User: The target is a lipoyl-binding domain-containing protein from Chloroflexota: MRVPVEMPRLGYDTEVGKIGNWTAKVGDTVTAGQPIGELETEKATVEFESPAAGTLVEIVHPAGAEVAVGTVIAFVEDGK

The starting design is a 77-residue minibinder: SPIPGADEVAELQRAAMRARTPEEMRETARRIEPLVRRNFAWGMANRGNERLAQAAFMIRQRLWQAKRYLKKMLAQQ

In silico complex, binder last:
Amino acid sequence: MRVPVEMPRLGYDTEVGKIGNWTAKVGDTVTAGQPIGELETEKATVEFESPAAGTLVEIVHPAGAEVAVGTVIAFVEDGK
Amino acid sequence: SPIPGADEVAELQRAAMRARTPEEMRETARRIEPLVRRNFAWGMANRGNERLAQAAFMIRQRLWQAKRYLKKMLAQQ
């Protein structure tokens, strides 16, 4: 099953996030909770993680994209 | 606190900053890893409550920060 990776909420009042970097690439095997990218913030590095173990099969939004919280930004295929 | 890592994160951040040898750095990283995994699972189990999921996420970010620092320091050895 292709498990969606969604833009996380950084805080109560944030409605968008900006992808600063992808630290995994399409084809990589990932584990649940593994960091796969970084969000661009003014203060500190914030990492986002794979929701499932499997293969990162698609990056929907590249580094530099700014998208709403909850937007699907990648897919992990878990083989289930 | 019921959130995995909540009671440990401040001490682990300090332990990361105090580690002087590669062995101390690796040991601190090994202490962090299971807490991150449990925290992530707990956050996913509580994703229907935005406040709880956010609280878990914030603790996880602090744990990741400490681990990144240790990884950086190990790379300088």
């Amino acid at each position: 099953m292709r498990v969606p990776v969604e833009m996380p909420r950084l805080g109560y009042d944030t409605e968008v996030g900006k992808i600063g970097n992808w630290t995994a690439k399409v084809g990589d095997t990932v584990t649940a909770g593994q960091p796969i990218g970084e969000l661009e913030t003014e203060k500190a590095t914030v990492e986002f993680e794979s929701p499932a173990a499997g293969t990162l099969v698609e990056i929907v939004h590249p580094a530099g994209a700014e998208v709403a919280v909850g937007t699907v930004i990648a897919f992990v295929e878990d083989g289930k | 606190s019921p959130i995995p890592g909540a009671d440990e994160v401040a001490e682990l951040q300090r332990a990361a900053m105090r580690a002087r040898t590669p062995e101390e750095m690796r040991e601190t990283a090994r202490r962090i890893e299971p807490l991150v995994r449990r925290n992530f699972a707990w956050g996913m189990a509580n994703r229907g409550n935005e406040r709880l999921a956010q609280a878990a996420f914030m603790i996880r970010q602090r744990l990741w920060q400490a681990k990144r620092y240790l990884k950086k320091m190990l790379a300088q050895q």

How does it sit on the target?

Advisor: Mostly through helix 3. Binder F57 and Q61 rest on target V46, while binder R60, W64 and R68 engage the target's acidic strand residues, E47 and E49. From helix 2, F40 lies against a neighbouring patch. All structures and binding changes here are computed predictions, not observations.

User: Binder P34, in helix 2, has no steady target contact. What's the verdict on P34S?

Advisor: Favourable: predicted binding improves, and this variant becomes the reference, the design that mutations are made on and judged against. Serine makes no steady contact either. It may simply suit the helix better than proline.

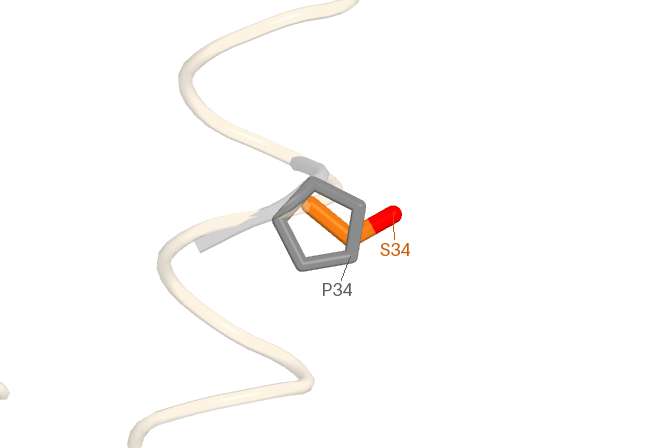
P34S, with the old side chain gray and the new orange; target residues, blue in close-ups, are too distant to draw here. These views use one predicted model apiece and draw its polar contacts as dashes; some don't hold up in repeat predictions, and the text doesn't count them.

User: E24, also in helix 2, has no lasting contact either. Would the E24Q variant bind less well than the reference?

Advisor: No, it is predicted to bind about as well, so the reference stays. Glutamine also sits off the interface, where the charge seems to matter little.

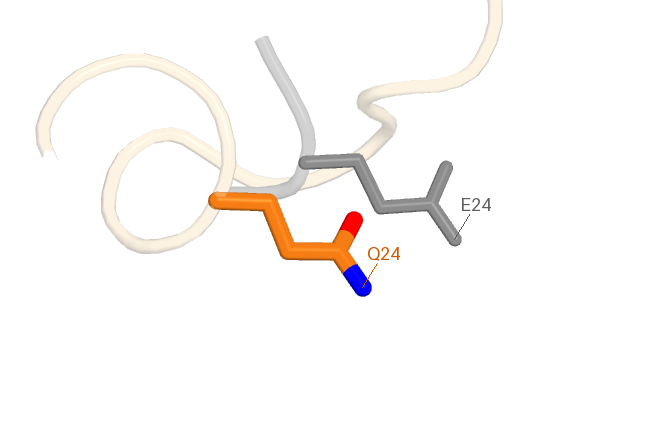
E24Q, with no target residue near enough to show.

User: In helix 3, Q54 now hydrogen-bonds to the target's R9 backbone, and F57 rests on target P8 and V46. Judge Q54R+F57Y: does binding drop?

Advisor: Yes, predicted binding drops sharply, and no reliable pose emerges. Arginine may be repelled by target R9, or tyrosine's hydroxyl may fit poorly, but the pair doesn't separate these effects.

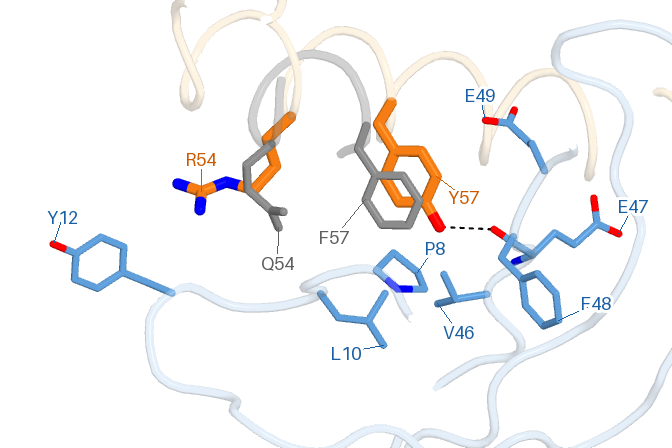
Q54R+F57Y, with target residues including P8, L10, Y12 and V46.

User: Binder R68 forms a salt bridge with target E47, and lies against target T45, hydrogen-bonding to its backbone. What's the verdict on R68Q?

Advisor: Unfavourable, with much weaker predicted binding and no dependable placement. Shorter, uncharged glutamine cannot make the salt bridge, which probably anchors this end of helix 3.

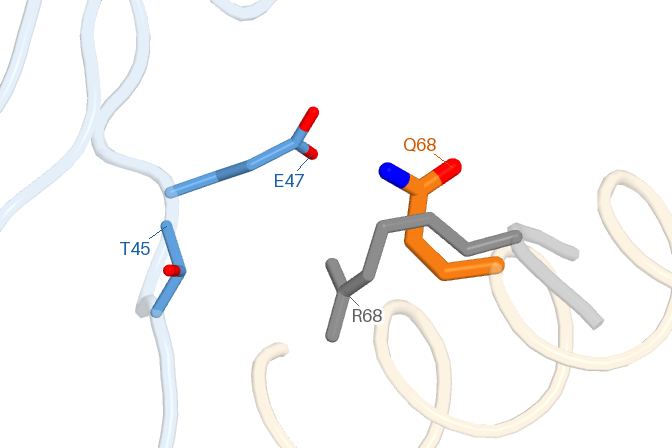
R68Q beside target T45 and E47.

User: Binder F57 touches target P8 and V46; binder Q61 touches that valine too and hydrogen-bonds to the target's E47 backbone. Would F57W+Q61M bind less well?

Advisor: Yes, far less well in the prediction, which leaves the pose uncertain. Tryptophan may be too bulky, and methionine lacks glutamine's hydrogen-bonding amide. Either or both could be responsible.

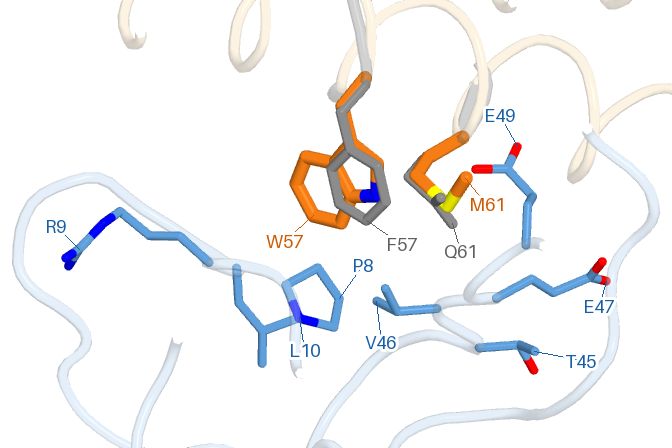
F57W+Q61M laid onto the reference pose, near target P8, L10, V46 and E47.

User: Binder F40 covers target A32, G33, E49 and P51. Judge F40G: does binding drop?

Advisor: Yes, computed binding falls steeply, and the binder has no convincing position. Glycine removes the whole side chain, probably leaving this largely nonpolar patch uncovered, and may also loosen helix 2.

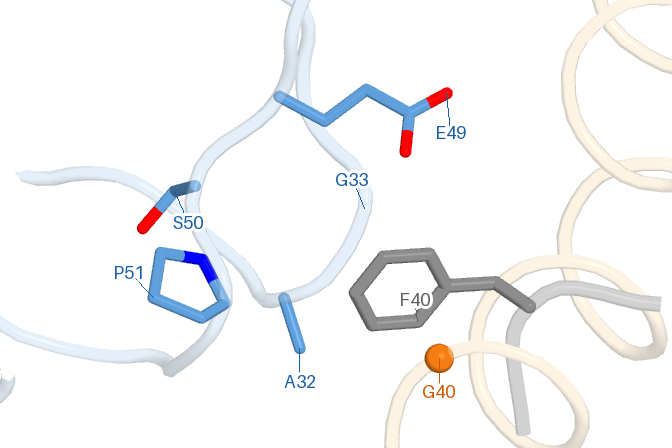
F40G with target A32, G33, E49, S50 and P51.

User: Neither E24 nor helix 3's A53 keeps in contact with the target. What's the verdict on E24Q+A53S?

Advisor: Neutral. Predicted binding is essentially unchanged, and neither mutation is kept. The new side chains also lack steady contacts, which likely explains it.

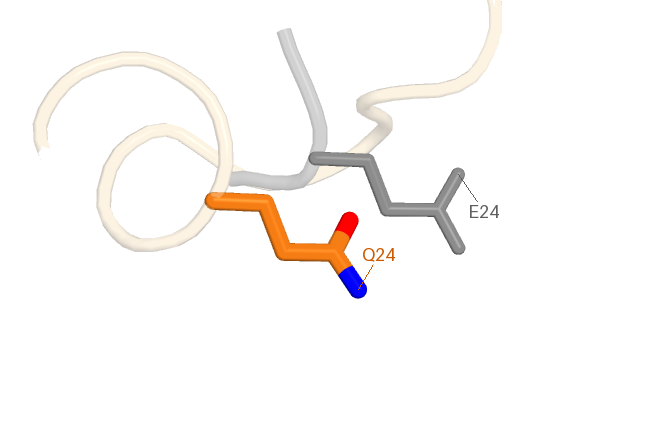
E24Q from this pair, with no target residue within drawing range.

User: Binder Q61 lies on target V46 and bonds to the target's E47 backbone. Would Q61R bind less well than the reference?

Advisor: Yes, it is expected to bind far less well, with no trustworthy pose. Longer, charged arginine probably cannot fit where glutamine meets the target strand.

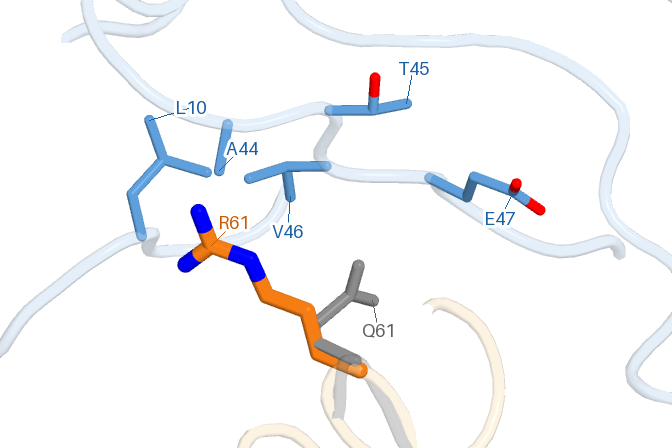
Q61R laid onto the reference pose, near target T45, V46 and E47.

User: R60, in helix 3, leans on target E49 and forms a salt bridge with it. Judge R60S: does binding drop?

Advisor: Yes, modelled binding drops heavily, and the docking becomes uncertain. Serine has neither arginine's reach nor its charge, suggesting that this pairing helps hold the binder in place.

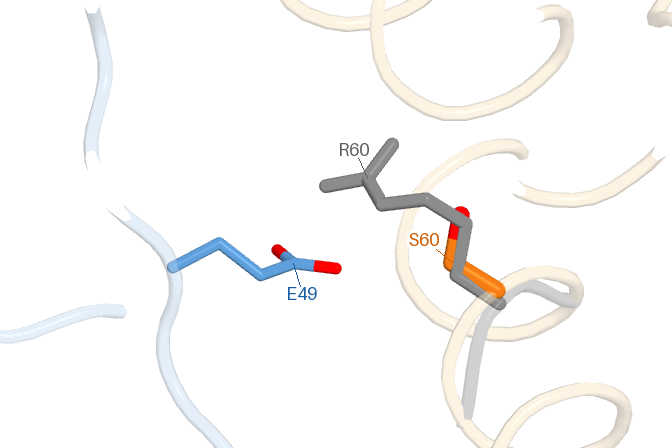
R60S laid onto the reference pose, beside target E49.

User: Binder N49 is in a loop without steady target contact, while W64 rests on target P35 and hydrogen-bonds to target E49. What's the verdict on N49S+W64R?

Advisor: Favourable: predicted binding improves, and both mutations join P34S in the reference. Binder S49 stays off the interface. R64 forms salt bridges with target E47 and E49, lies against the latter, and hydrogen-bonds to the target's G33 backbone. Meanwhile, binder Q54 loses its bond to the target's R9 backbone. A positive charge facing the acidic strand plausibly explains the gain, though neither mutation is tested alone.

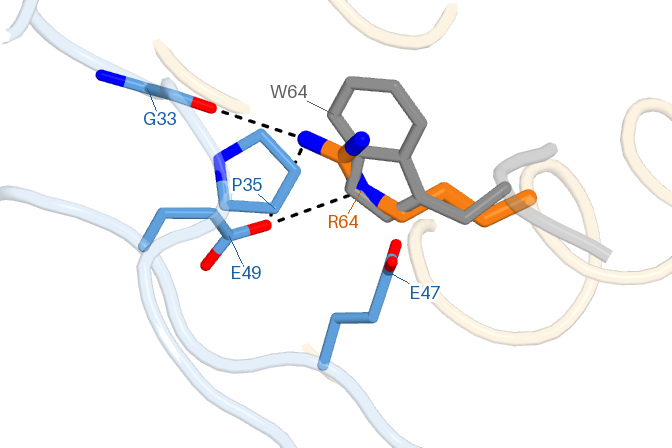
W64R with target G33, P35, E47 and E49.

User: Binder Q54 now just rests against target R9. Would Q54D bind less well than the new reference?

Advisor: No, about as well by prediction, so Q54 stays. Aspartate keeps that contact and adds a salt bridge to target R9, while binder M58 gains contact with target G11. The cost of stripping water from the charges may cancel the benefit.

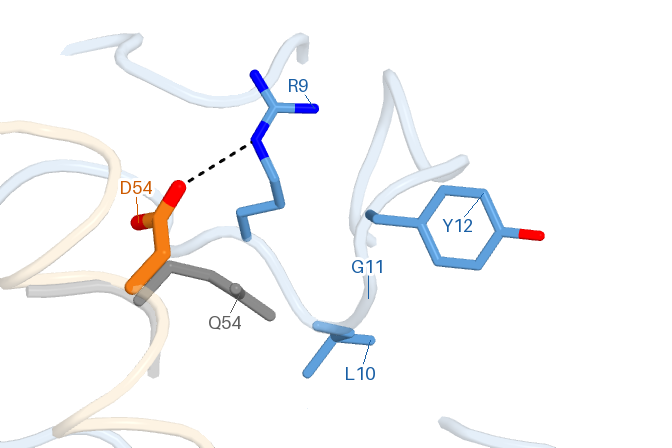
Q54D beside target R9, L10, G11 and Y12.

User: Binder F57 now nestles against target P8, L10 and V46. Judge F57M: does binding drop?

Advisor: Yes, predicted binding drops. Methionine still reaches target P8 and L10 but loses V46, and binder F40 loses target P51. The broad phenyl ring seems better at spanning the target's loop and strand.

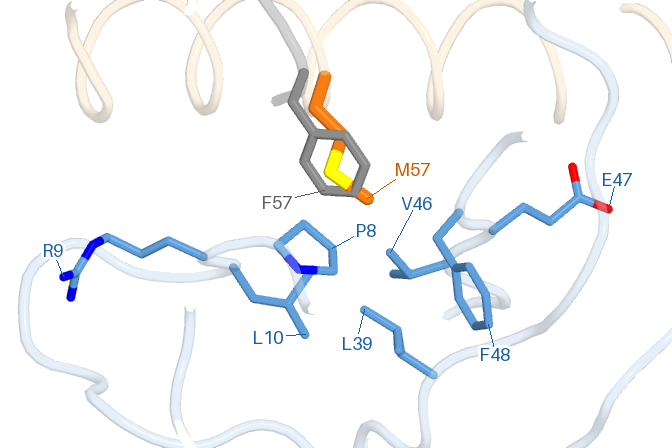
F57M among target residues including P8, L10 and V46.

User: For that same ring on target P8, L10 and V46, what's the verdict on F57H?

Advisor: Unfavourable, with weaker computed binding. Histidine hydrogen-bonds to the target's E47 backbone, and binder Q61 gains packing against that residue, but phenylalanine's nonpolar contacts are gone. A polar bond apparently cannot replace them.

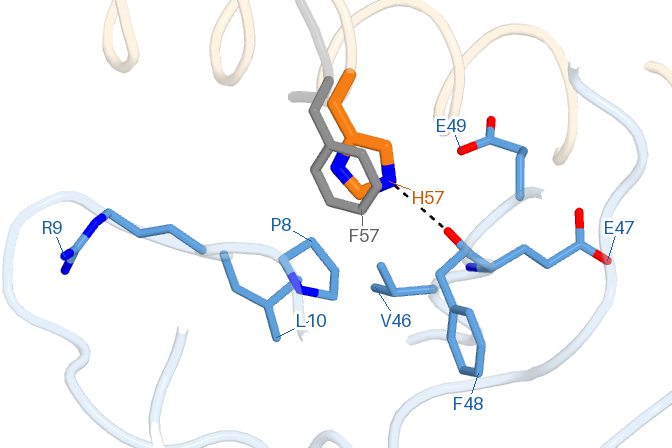
F57H with target residues including P8, L10, V46 and E47.

User: M58, in helix 3, touches target L10. Would M58F bind less well?

Advisor: No, it is modelled to bind about as well, and the reference stands. Phenylalanine touches the same leucine, while binder R64 loses its salt bridge to target E47. Either hydrophobic side chain seems adequate here.

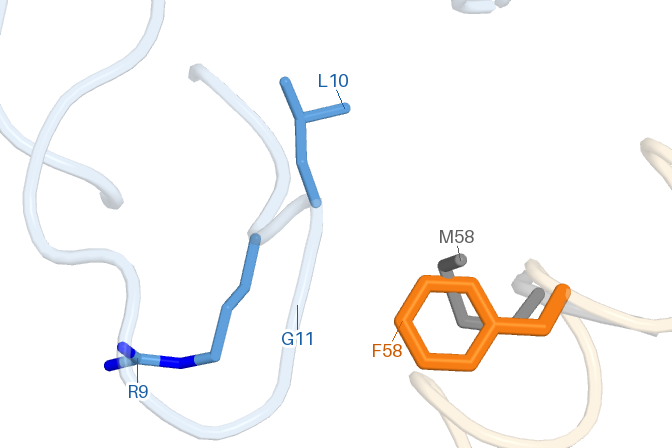
M58F beside target R9, L10 and G11.

User: Binder Q54 sits against target R9. Judge Q54R alone: does binding drop?

Advisor: Yes, it drops in the prediction. Arginine contacts target R9 and Y12 but brings like charges together, a likely penalty given that aspartate is tolerated. Binder R64 also loses its salt bridge to target E47.

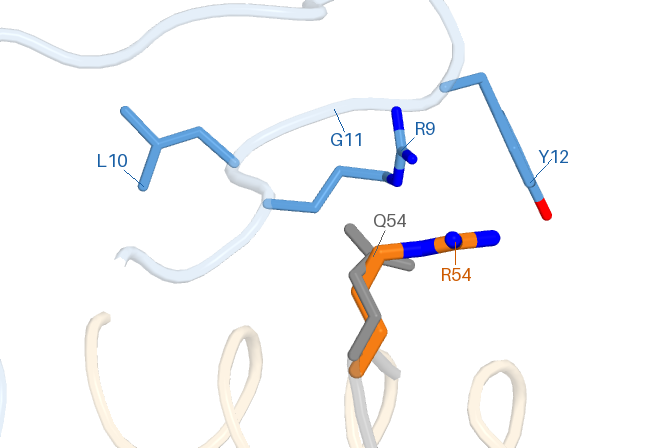
Q54R with target R9, L10, G11 and Y12.

User: V36, in helix 2, has no stable target contact. What's the verdict on V36I?

Advisor: Favourable: predicted binding improves, and V36I enters the reference. Isoleucine has no steady contact either, and binder R64 loses its salt bridge to target E47, so the contacts don't explain the gain.

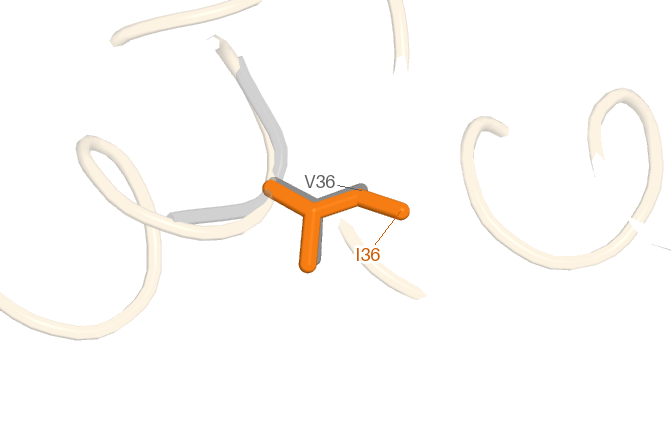
V36I, with no target residue close enough to appear.

User: In helix 3, E50 forms a salt bridge with target R9, which binder Q54 also touches. Would E50R+Q54Y bind less well than this reference?

Advisor: Yes, far less well, according to the prediction. Binder R50 puts positive charge near target R9, and Y54 contacts target G11 instead. Turning attraction into repulsion is a likely cause, though tyrosine may contribute.

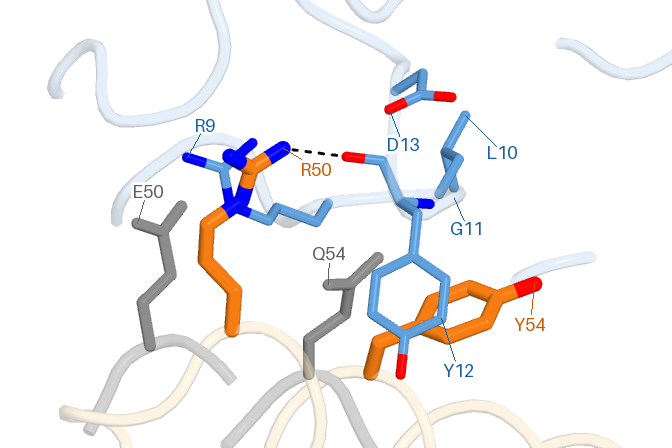
E50R+Q54Y with target R9 through D13.

User: Binder F40 lies on target A32, G33, E49 and P51, while Q65 in helix 3 only grazes target A44. Judge F40Y+Q65L: does binding drop?

Advisor: Yes, predicted binding drops a long way. Tyrosine keeps target A32 and G33 and hydrogen-bonds to the target's S50 backbone, but loses E49 and P51. Binder L65 has no steady contact. Binder R60 stops packing against target E49, while Q54 regains its bond to the target's R9 backbone. The hydroxyl may displace the ring, but leucine's share is unknown.

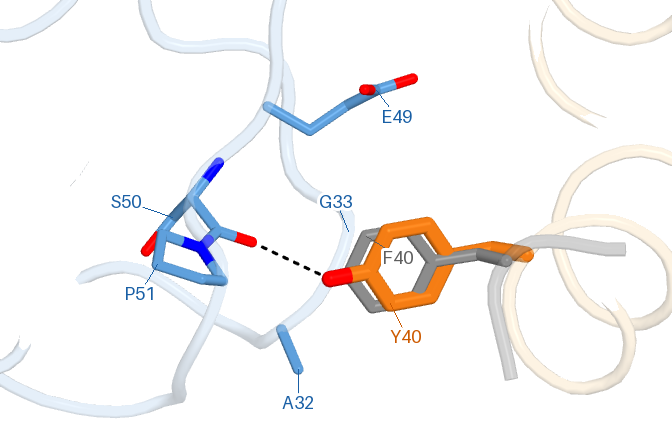
F40Y with target A32, G33, E49, S50 and P51.

User: Binder Q61 still touches target V46 and bonds to the target's E47 backbone. What's the verdict on Q61L?

Advisor: Unfavourable, with weaker modelled binding. Leucine keeps the valine contact but cannot make the hydrogen bond, suggesting that packing alone falls short here.

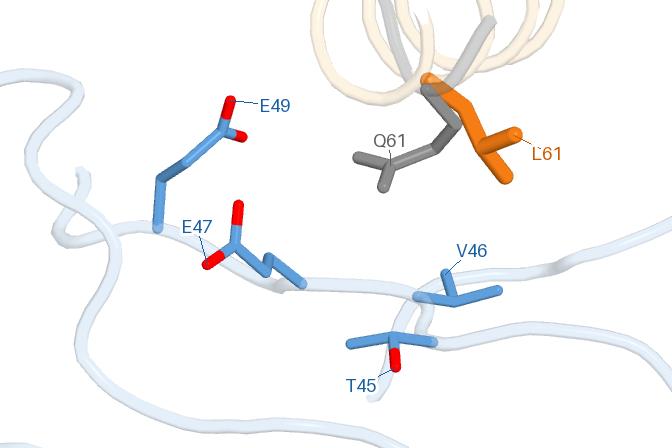
Q61L beside target T45, V46, E47 and E49.

User: Which design comes out best overall?

Advisor: P34S+V36I+N49S+W64R, which has a confidently modelled interface and is predicted to bind far better than the start: SPIPGADEVAELQRAAMRARTPEEMRETARRIESLIRRNFAWGMANRGSERLAQAAFMIRQRLRQAKRYLKKMLAQQ

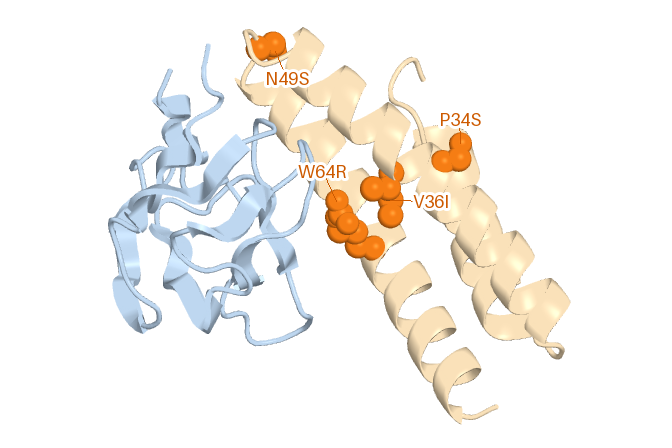
The final complex, with the target pale blue, the binder pale orange and side chains changed from the start as orange spheres.

User: What does this target want from a binder?

Advisor: The predictions favour positive charge facing target E47 and E49: arginines at binder positions 60 and 68, and probably 64. Near target R9 the preference appears to reverse, with glutamate at binder 50 and glutamine or aspartate at 54.

They also favour phenylalanine at binder 40, over target A32, G33 and P51, and at 57, across target P8, L10 and V46. Binder 61 does best with glutamine, which combines packing with a backbone hydrogen bond, while 58 accepts methionine or phenylalanine. Away from the interface, serine at 34 and isoleucine at 36 improve predicted binding.

They argue against removing the arginines at 60 and 68, placing positive charge beside target R9, replacing Q61, or trading the close packing of F40 and F57 for smaller or more polar side chains, even when a new hydrogen bond forms.